Nanobody edits against a rhodanese-like protein

The target is a rhodanese-like domain-containing protein from Actinomycetota, possibly a single domain of it.

Target sequence: MIIDVRTPEEFAAGYLDGAVLIDFKNPSFDAEIAKLDTTASYIVYCRSGNRSAQAAERMREVGITDITDLGSLENASAQTGVAIVQG

Starting nanobody, numbered sequentially: QVQLVETGGGLVQAGGSLRLSCAASGNDFNIFYMGWYRQAPGKQRELVAAILKDGRTNYADSVQGRFTISRDNAKNAVYLQMNSLTPEDTAVYFCNAKGLRRSGYGEVGNYWGQGTQVTVSS

Predicted starting complex, target first:
Amino acid sequence: MIIDVRTPEEFAAGYLDGAVLIDFKNPSFDAEIAKLDTTASYIVYCRSGNRSAQAAERMREVGITDITDLGSLENASAQTGVAIVQG
Amino acid sequence: QVQLVETGGGLVQAGGSLRLSCAASGNDFNIFYMGWYRQAPGKQRELVAAILKDGRTNYADSVQGRFTISRDNAKNAVYLQMNSLTPEDTAVYFCNAKGLRRSGYGEVGNYWGQGTQVTVSS
């Protein structure tokens, strides 16, 4: 599962095809990640890598062990081959 | 489908070195993560080292400074140079790869090799 932890405004301007938005700055962030399947594999990205690193740490605290932080949107696209889309 | 084949395991004396190799076959996936895990008898499988396509690495504390992970992106191959081995390094070592389908379904694939035995004698 690909998780975009940026703001809704950033997401609207372009995101990885198939990514789910869970805004790290939203007060509901911890509640949203607690719903995630702890046995699944996750990719996390943000604008520059700061929010994705912090988001990954919080996801580990709720028992998610399989997390790959790919940093920026552009780097995550380049590493995975997944297109940046709008919608 | 991704298939992983490990080589380079074996028996070595304490203080010795081994080099593990693993190649991923299959072209349906963009492999963004490769790594090595190990499992000793009666223990849980644990991360040893991992490397991203951009070259970022992560090492378990117990192997930091002794083990070096590297990869060849053109071959989808990962290597583990293991130096200064101790009996505590004895385990089955598993190659791991994670990728996304090029068709863009958004589901992360997680693939494992069969494992290769590493035995370090005192």
């Amino acid at each position: 599962m690909i998780i975009d932890v940026r703001t809704p405004e950033e997401f609207a301007a372009g995101y990885l095809d198939g990514a789910v938005l869970i805004d790290f700055k939203n007060p509901s962030f911890d509640a949203e990640i607690a719903k995630l399947d702890t046995t699944a594999s996750y990719i996390v990205y943000c604008r520059s890598g700061n929010r994705s690193a912090q988001a990954a740490e919080r996801m580990r605290e709720v028992g998610i062990t399989d997390i790959t932080d790919l940093g920026s949107l552009e780097n995550a696209s380049a590493q995975t081959g997944v297109a940046i889309v709008q919608g | 489908q991704v298939q992983l084949v490990e080589t380079g395991g074996g028996l070595v004396q304490a203080g010795g070195s081994l080099r593990l190799s693993c190649a991923a076959s299959g072209n349906d996936f963009n492999i963004f993560y490769m790594g090595w895990y190990r499992q000793a008898p009666g223990k849980q499988r644990e991360l040893v080292a991992a490397i991203l396509k951009d070259g970022r690495t992560n090492y378990a504390d117990s192997v930091q400074g002794r083990f070096t992970i590297s990869r060849d992106n053109a071959k989808n191959a990962v290597y583990l140079q293991m130096n200064s081995l101790t009996p505590e390094d004895t385990a089955v070592y598993f190659c791991n790869a994670k990728g996304l389908r090029r068709s863009g379904y958004g589901e992360v694939g997680n693939y494992w090799g069969q494992g290769t035995q590493v035995t370090v004698s005192s």

All structures, and all judgments of whether binding rises or falls, are computed rather than measured.

1. What happens to binding when the nanobody carries p.Phe32Val/p.Lys98Arg? Prediction: Binding probably deteriorates sharply. In the starting design, Phe32 in CDR1 rests against target Ile43, Thr68, Leu70, Gln79 and Thr80, while Lys98 in CDR3 forms a salt bridge with target Asp66. The mutant has no reliable pose. Valine may cover too little surface, but either edit could be responsible.

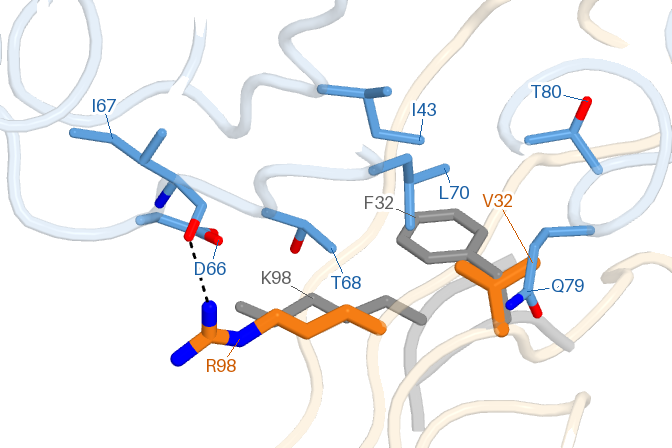
Close-up of p.Phe32Val/p.Lys98Arg near target Ile43, Asp66 and Leu70, with old side chains gray, new ones orange and target residues blue. Here and below, any dashes link polar atoms that lie close in one sampled model; the discussion ignores those that don't recur across predictions.

2. How does p.Phe32His affect affinity? Prediction: Affinity decreases greatly. This edit alone leaves the nanobody without a convincing placement. Histidine's smaller, more polar ring probably suits target Ile43 and Leu70 poorly.

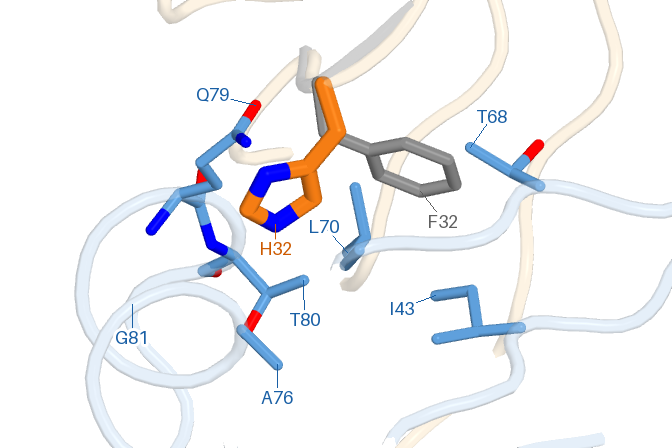
The p.Phe32His mutant laid onto the earlier pose, near target Ile43, Thr68 and Leu70.

3. Could you tell me whether p.Asn30Arg/p.Tyr105Thr is likely to hurt the interaction? Prediction: No, it should help, and this becomes the working design. Asn30 in CDR1 hydrogen-bonds to the backbone of target Gln79 and Thr80, whereas arginine only grazes Thr80 and Gly81. Neither residue at CDR3 position 105 makes lasting contact. Elsewhere, Lys98 gains a hydrogen bond to target Thr68, and Gly106 pairs backbones with target Met1, while Asp54 loses target Asn75 and Leu100 loses target Val82. The new bonds may outweigh the losses, but neither edit can be credited alone.

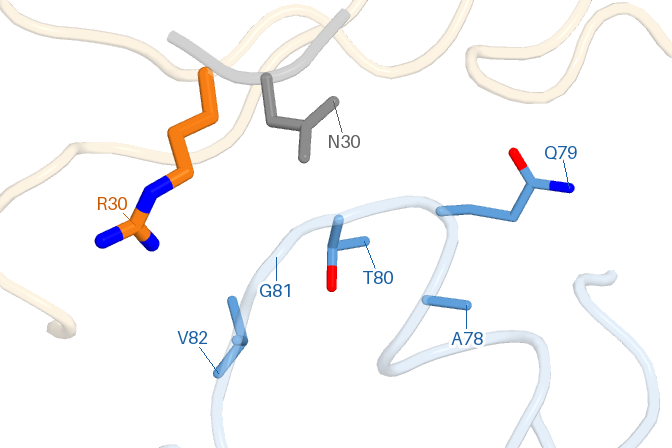
Close-up of p.Asn30Arg near target Gln79, Thr80 and Gly81.

4. Is p.Arg56Ser/p.Gly104Ser an improvement over the working design? Prediction: Yes, an improvement, and both edits are carried forward. CDR2 position 56 trades a hydrogen bond to target Asn75 for slight contact with Gln79. CDR3 position 104 goes from brushing target Asp17 and Gly18 to having no consistent partner. These contacts do not explain the gain.

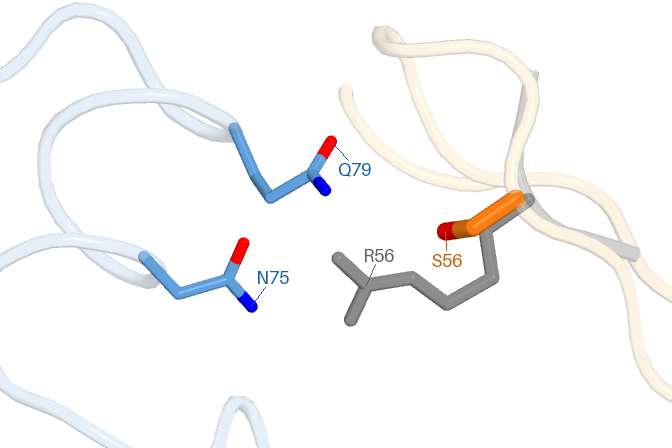
Close-up of p.Arg56Ser near target Asn75 and Gln79.

5. Does p.Asp54Glu/p.Leu100Asp hurt binding? Prediction: Yes, badly. Asp54 in CDR2 lies against target Gln79 and hydrogen-bonds to it, while Leu100 in CDR3 sits against target Ile2, Ile43 and Thr80. No dependable pose emerges for the mutant. Placing a charge beside two isoleucines is plausibly costly, although the longer acid at 54 may contribute.

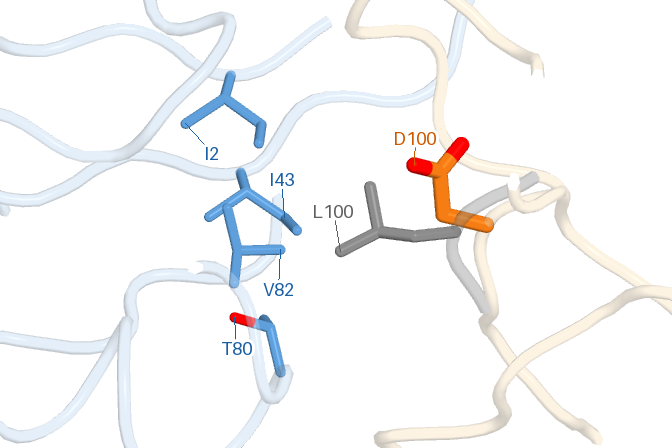
The p.Leu100Asp edit, with the mutant laid onto the earlier pose, near target Ile2, Ile43 and Thr80.

6. What happens to binding with p.Lys53Arg? Prediction: Binding probably deteriorates. This CDR2 position keeps its backbone hydrogen bond to target Gln79 but no longer packs against it. The charge is unchanged, so arginine's broader tip may simply fit less well.

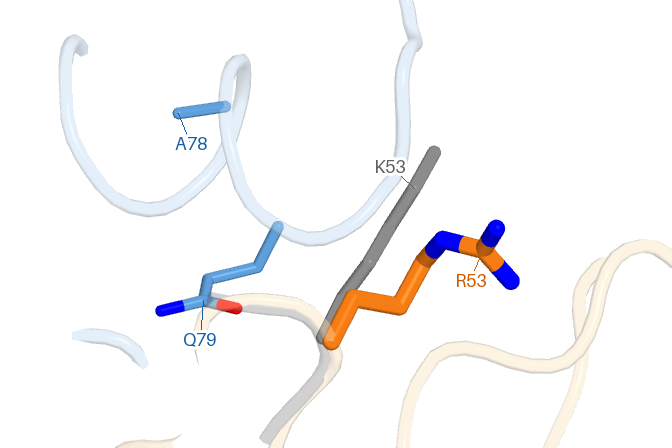
Close-up of p.Lys53Arg near target Ala78 and Gln79.

7. What is the effect of p.Phe32Leu/p.Thr105Phe on affinity? Prediction: Affinity falls steeply. In models of the working design, Phe32 contacts target Ile43, Thr68 and Thr80, and Thr105 now leans on target Asp17. The mutant cannot be placed with confidence. Leucine is nonpolar but lacks the flat ring, which may matter, though the two edits are not separated.

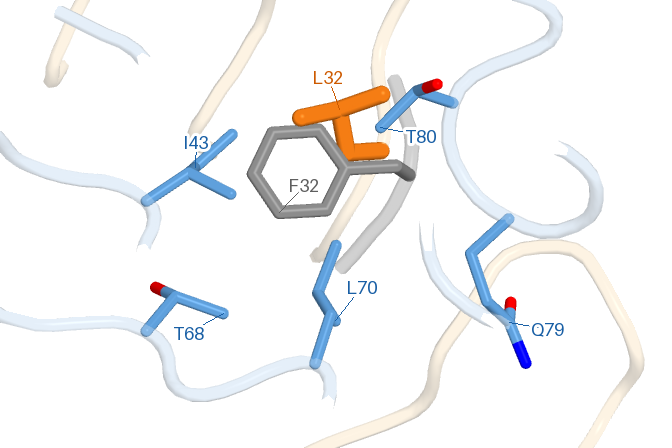
Close-up of p.Phe32Leu near target Ile43, Thr68 and Thr80.

8. Could you say whether p.Thr105Phe/p.Val108Ala is likely to hurt the interaction? Prediction: Yes, it likely hurts a great deal. Phe105 contacts target Asp17 as threonine does. Val108 in CDR3 covers target Met1, Ser41 and Ile43, but alanine reaches only Ser41. Although Phe32 picks up target Leu70, the lost nonpolar packing is a plausible cause. A cost from Phe105 remains possible.

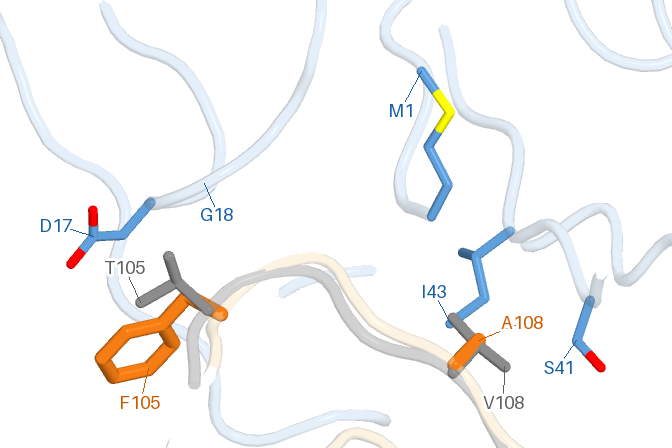
Close-up of p.Thr105Phe/p.Val108Ala near target Met1, Asp17, Ser41 and Ile43.

9. Does p.Asp54Ser improve on the working design? Prediction: No, it is a step backward. Serine preserves both the backbone and side-chain hydrogen bonds to target Gln79 but loses the packing against it. Hydrogen bonding alone seems insufficient here.

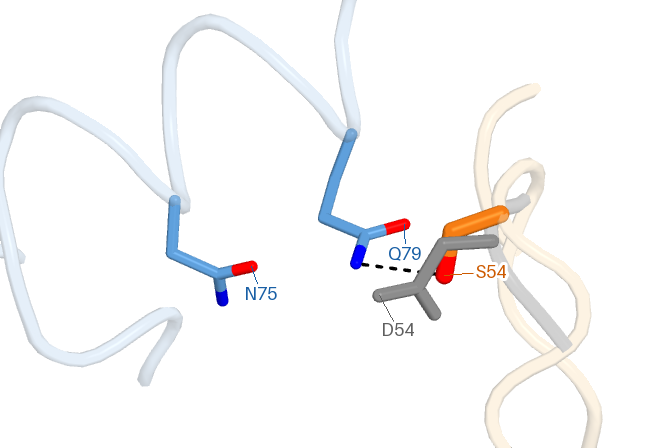
Close-up of p.Asp54Ser near target Asn75 and Gln79.

10. Does p.Asp54Asn hurt binding? Prediction: Yes, it hurts. Asparagine retains both the hydrogen bonds and the packing with target Gln79, so the contacts do not account for the decline. Serine and asparagine both lack aspartate's negative charge, which may make it a stronger hydrogen-bond acceptor.

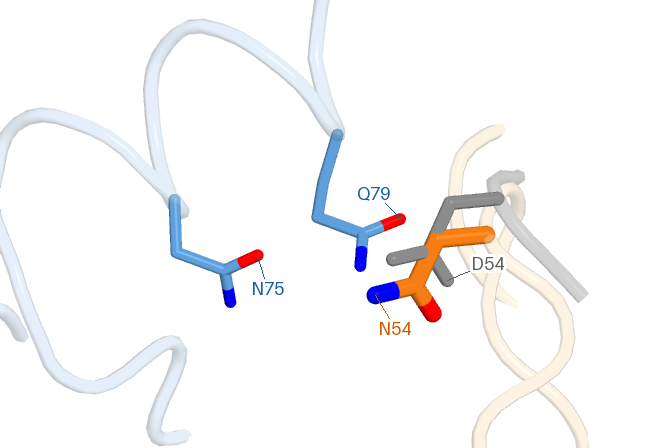
Close-up of p.Asp54Asn near target Asn75 and Gln79.

11. What happens to binding when the nanobody carries p.Arg30Gln? Prediction: Binding probably weakens. In the working design as now modelled, Arg30 lies against target Gly81 and hydrogen-bonds to its backbone. Glutamine only skims Thr80 and Gly81. Arginine's longer reach may be what engages this target loop.

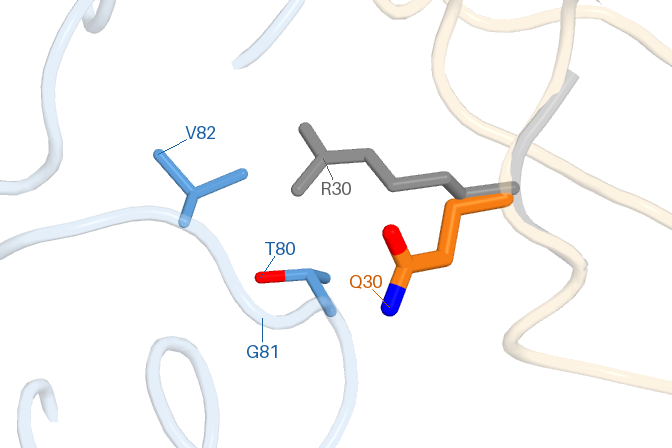
Close-up of p.Arg30Gln near target Thr80, Gly81 and Val82.

12. How does p.Leu100Ala/p.Thr105Asn affect affinity? Prediction: Affinity decreases greatly. Ala100 keeps target Thr80 but loses Ile2 and Ile43, and Asn105 has only faint contact with target Asp17 and Gly18. The neighbors shift too: Gly106 and Val108 lose target Met1, Val108 gains Ile2, Phe32 exchanges Thr68 for Gln79, and Tyr33 takes up Thr68. An underfilled nonpolar patch at 100 could explain this, but neither edit is isolated.

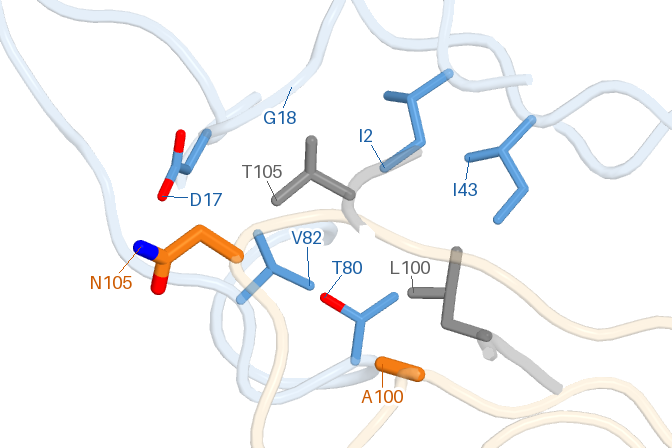
Close-up of p.Leu100Ala/p.Thr105Asn near target Ile2, Asp17, Ile43 and Thr80.

13. Would you expect p.Leu100Phe to hurt the interaction? Prediction: Yes, it likely does. Phenylalanine keeps target Ile2, Ile43 and Thr80 and adds Val82. However, Lys98 loses its hydrogen bond to target Thr68, and Asn110 in CDR3 stops packing against target Asp66. The bulkier ring may displace the rest of the loop.

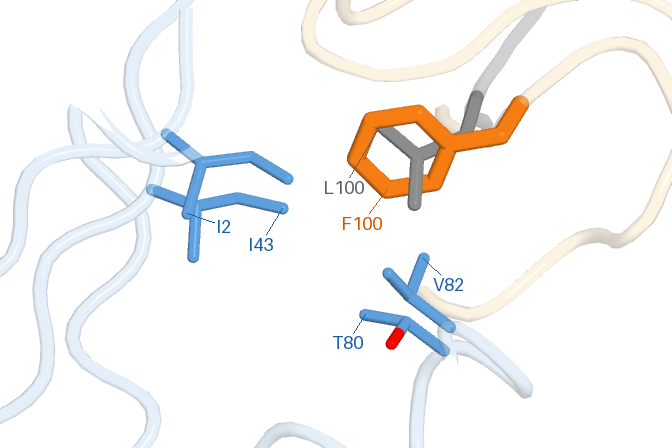
Close-up of p.Leu100Phe near target Ile2, Ile43, Thr80 and Val82.

14. Is p.Leu100Val an improvement over the working design? Prediction: Yes, and it becomes the new working design. Valine keeps target Ile2 and Thr80 and exchanges Ile43 for Val82. Phe32 gains target Leu70, and Gly106 adds a backbone hydrogen bond with target Ile2. Phenylalanine also reaches Val82, so the benefit more likely comes from a compact side chain letting CDR3 settle against the target's first strand.

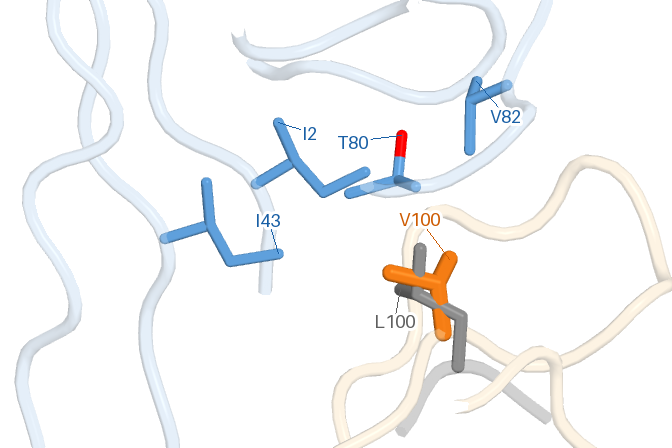
Close-up of p.Leu100Val near target Ile2, Ile43, Thr80 and Val82.

15. Does p.Phe32Thr hurt binding? Prediction: Yes, severely. Threonine keeps target Leu70 and Gln79 but loses Ile43, Thr68 and Thr80. A small, polar side chain apparently cannot bridge the target's strands and helix as the phenyl ring does.

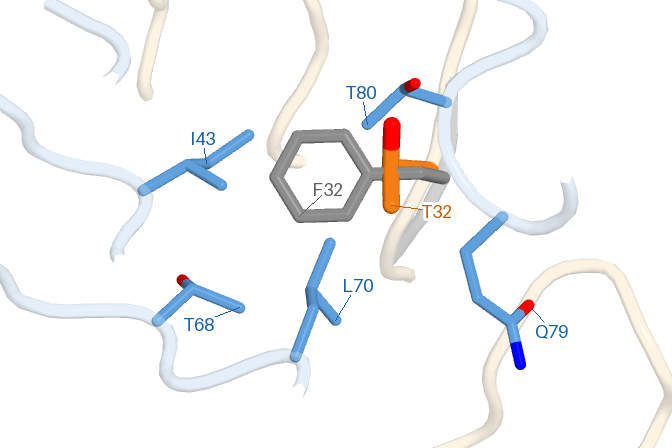
Close-up of p.Phe32Thr near target Ile43, Thr68, Leu70, Gln79 and Thr80.

16. What happens to binding with p.Asp54Gly? Prediction: Binding probably deteriorates. Only the backbone hydrogen bond to target Gln79 survives, and Val100 also loses target Ile2. Like the serine and asparagine mutants, this suggests that the carboxylate itself contributes.

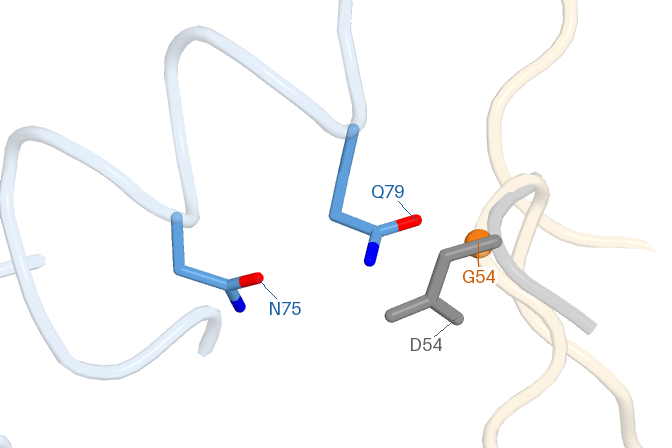
Close-up of p.Asp54Gly near target Asn75 and Gln79.

17. What is the effect of p.Phe32Trp/p.Ser104Glu on affinity? Prediction: Affinity drops sharply. Tryptophan keeps target Thr68, Leu70, Gln79 and Thr80 but loses Ile43. In CDR2, Leu52 loses target Leu70 and Lys53 lets go of target Gln79. Ser104, by now modelled with a hydrogen bond to target Asp17, gives way to a glutamate without a stable partner. Crowding by the larger ring and repulsion between the acids are both plausible, and this mutant cannot distinguish them.

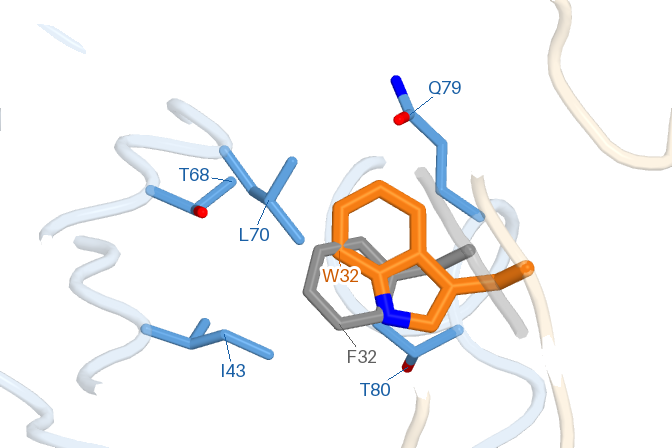
Close-up of p.Phe32Trp near target Ile43, Thr68, Leu70, Gln79 and Thr80.

The best design overall is mutant 14, carrying p.Asn30Arg/p.Arg56Ser/p.Gly104Ser/p.Tyr105Thr together with p.Leu100Val. It is predicted to bind far better than the start, with a confidently modelled interface.

Final sequence: QVQLVETGGGLVQAGGSLRLSCAASGNDFRIFYMGWYRQAPGKQRELVAAILKDGSTNYADSVQGRFTISRDNAKNAVYLQMNSLTPEDTAVYFCNAKGVRRSSTGEVGNYWGQGTQVTVSS

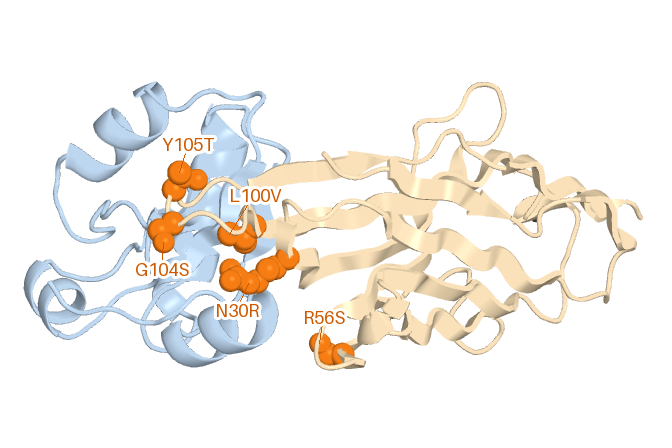
The whole final complex, with the target pale blue, the nanobody pale orange and side chains that differ from the start as orange spheres.

The predictions favor well-fitted nonpolar side chains over the target's largely hydrophobic patch. Phe32 spans target Ile43, Thr68, Leu70, Gln79 and Thr80, and every mutant replacing it fares far worse. Position 100 prefers valine to leucine or phenylalanine against target Ile2, Thr80 and Val82, while Val108 covers target Met1, Ser41 and Ile43.

Around this core, the models favor Lys53 and Asp54 at target Gln79, and arginine over glutamine at position 30 beside target Gly81. The final model also has Lys98 and Asn110 bonding to target Asp66, Ser104 to target Asp17, and Gly106 to the backbone of target Met1 and Ile2, though none of these is tested alone.

The predictions argue against replacing Phe32, enlarging residues 53 or 100, and removing the charge at 54. Less certainly, because those edits come in pairs, they also disfavor alanine at 100 or 108, an acid at 100 or 104, and phenylalanine at 105.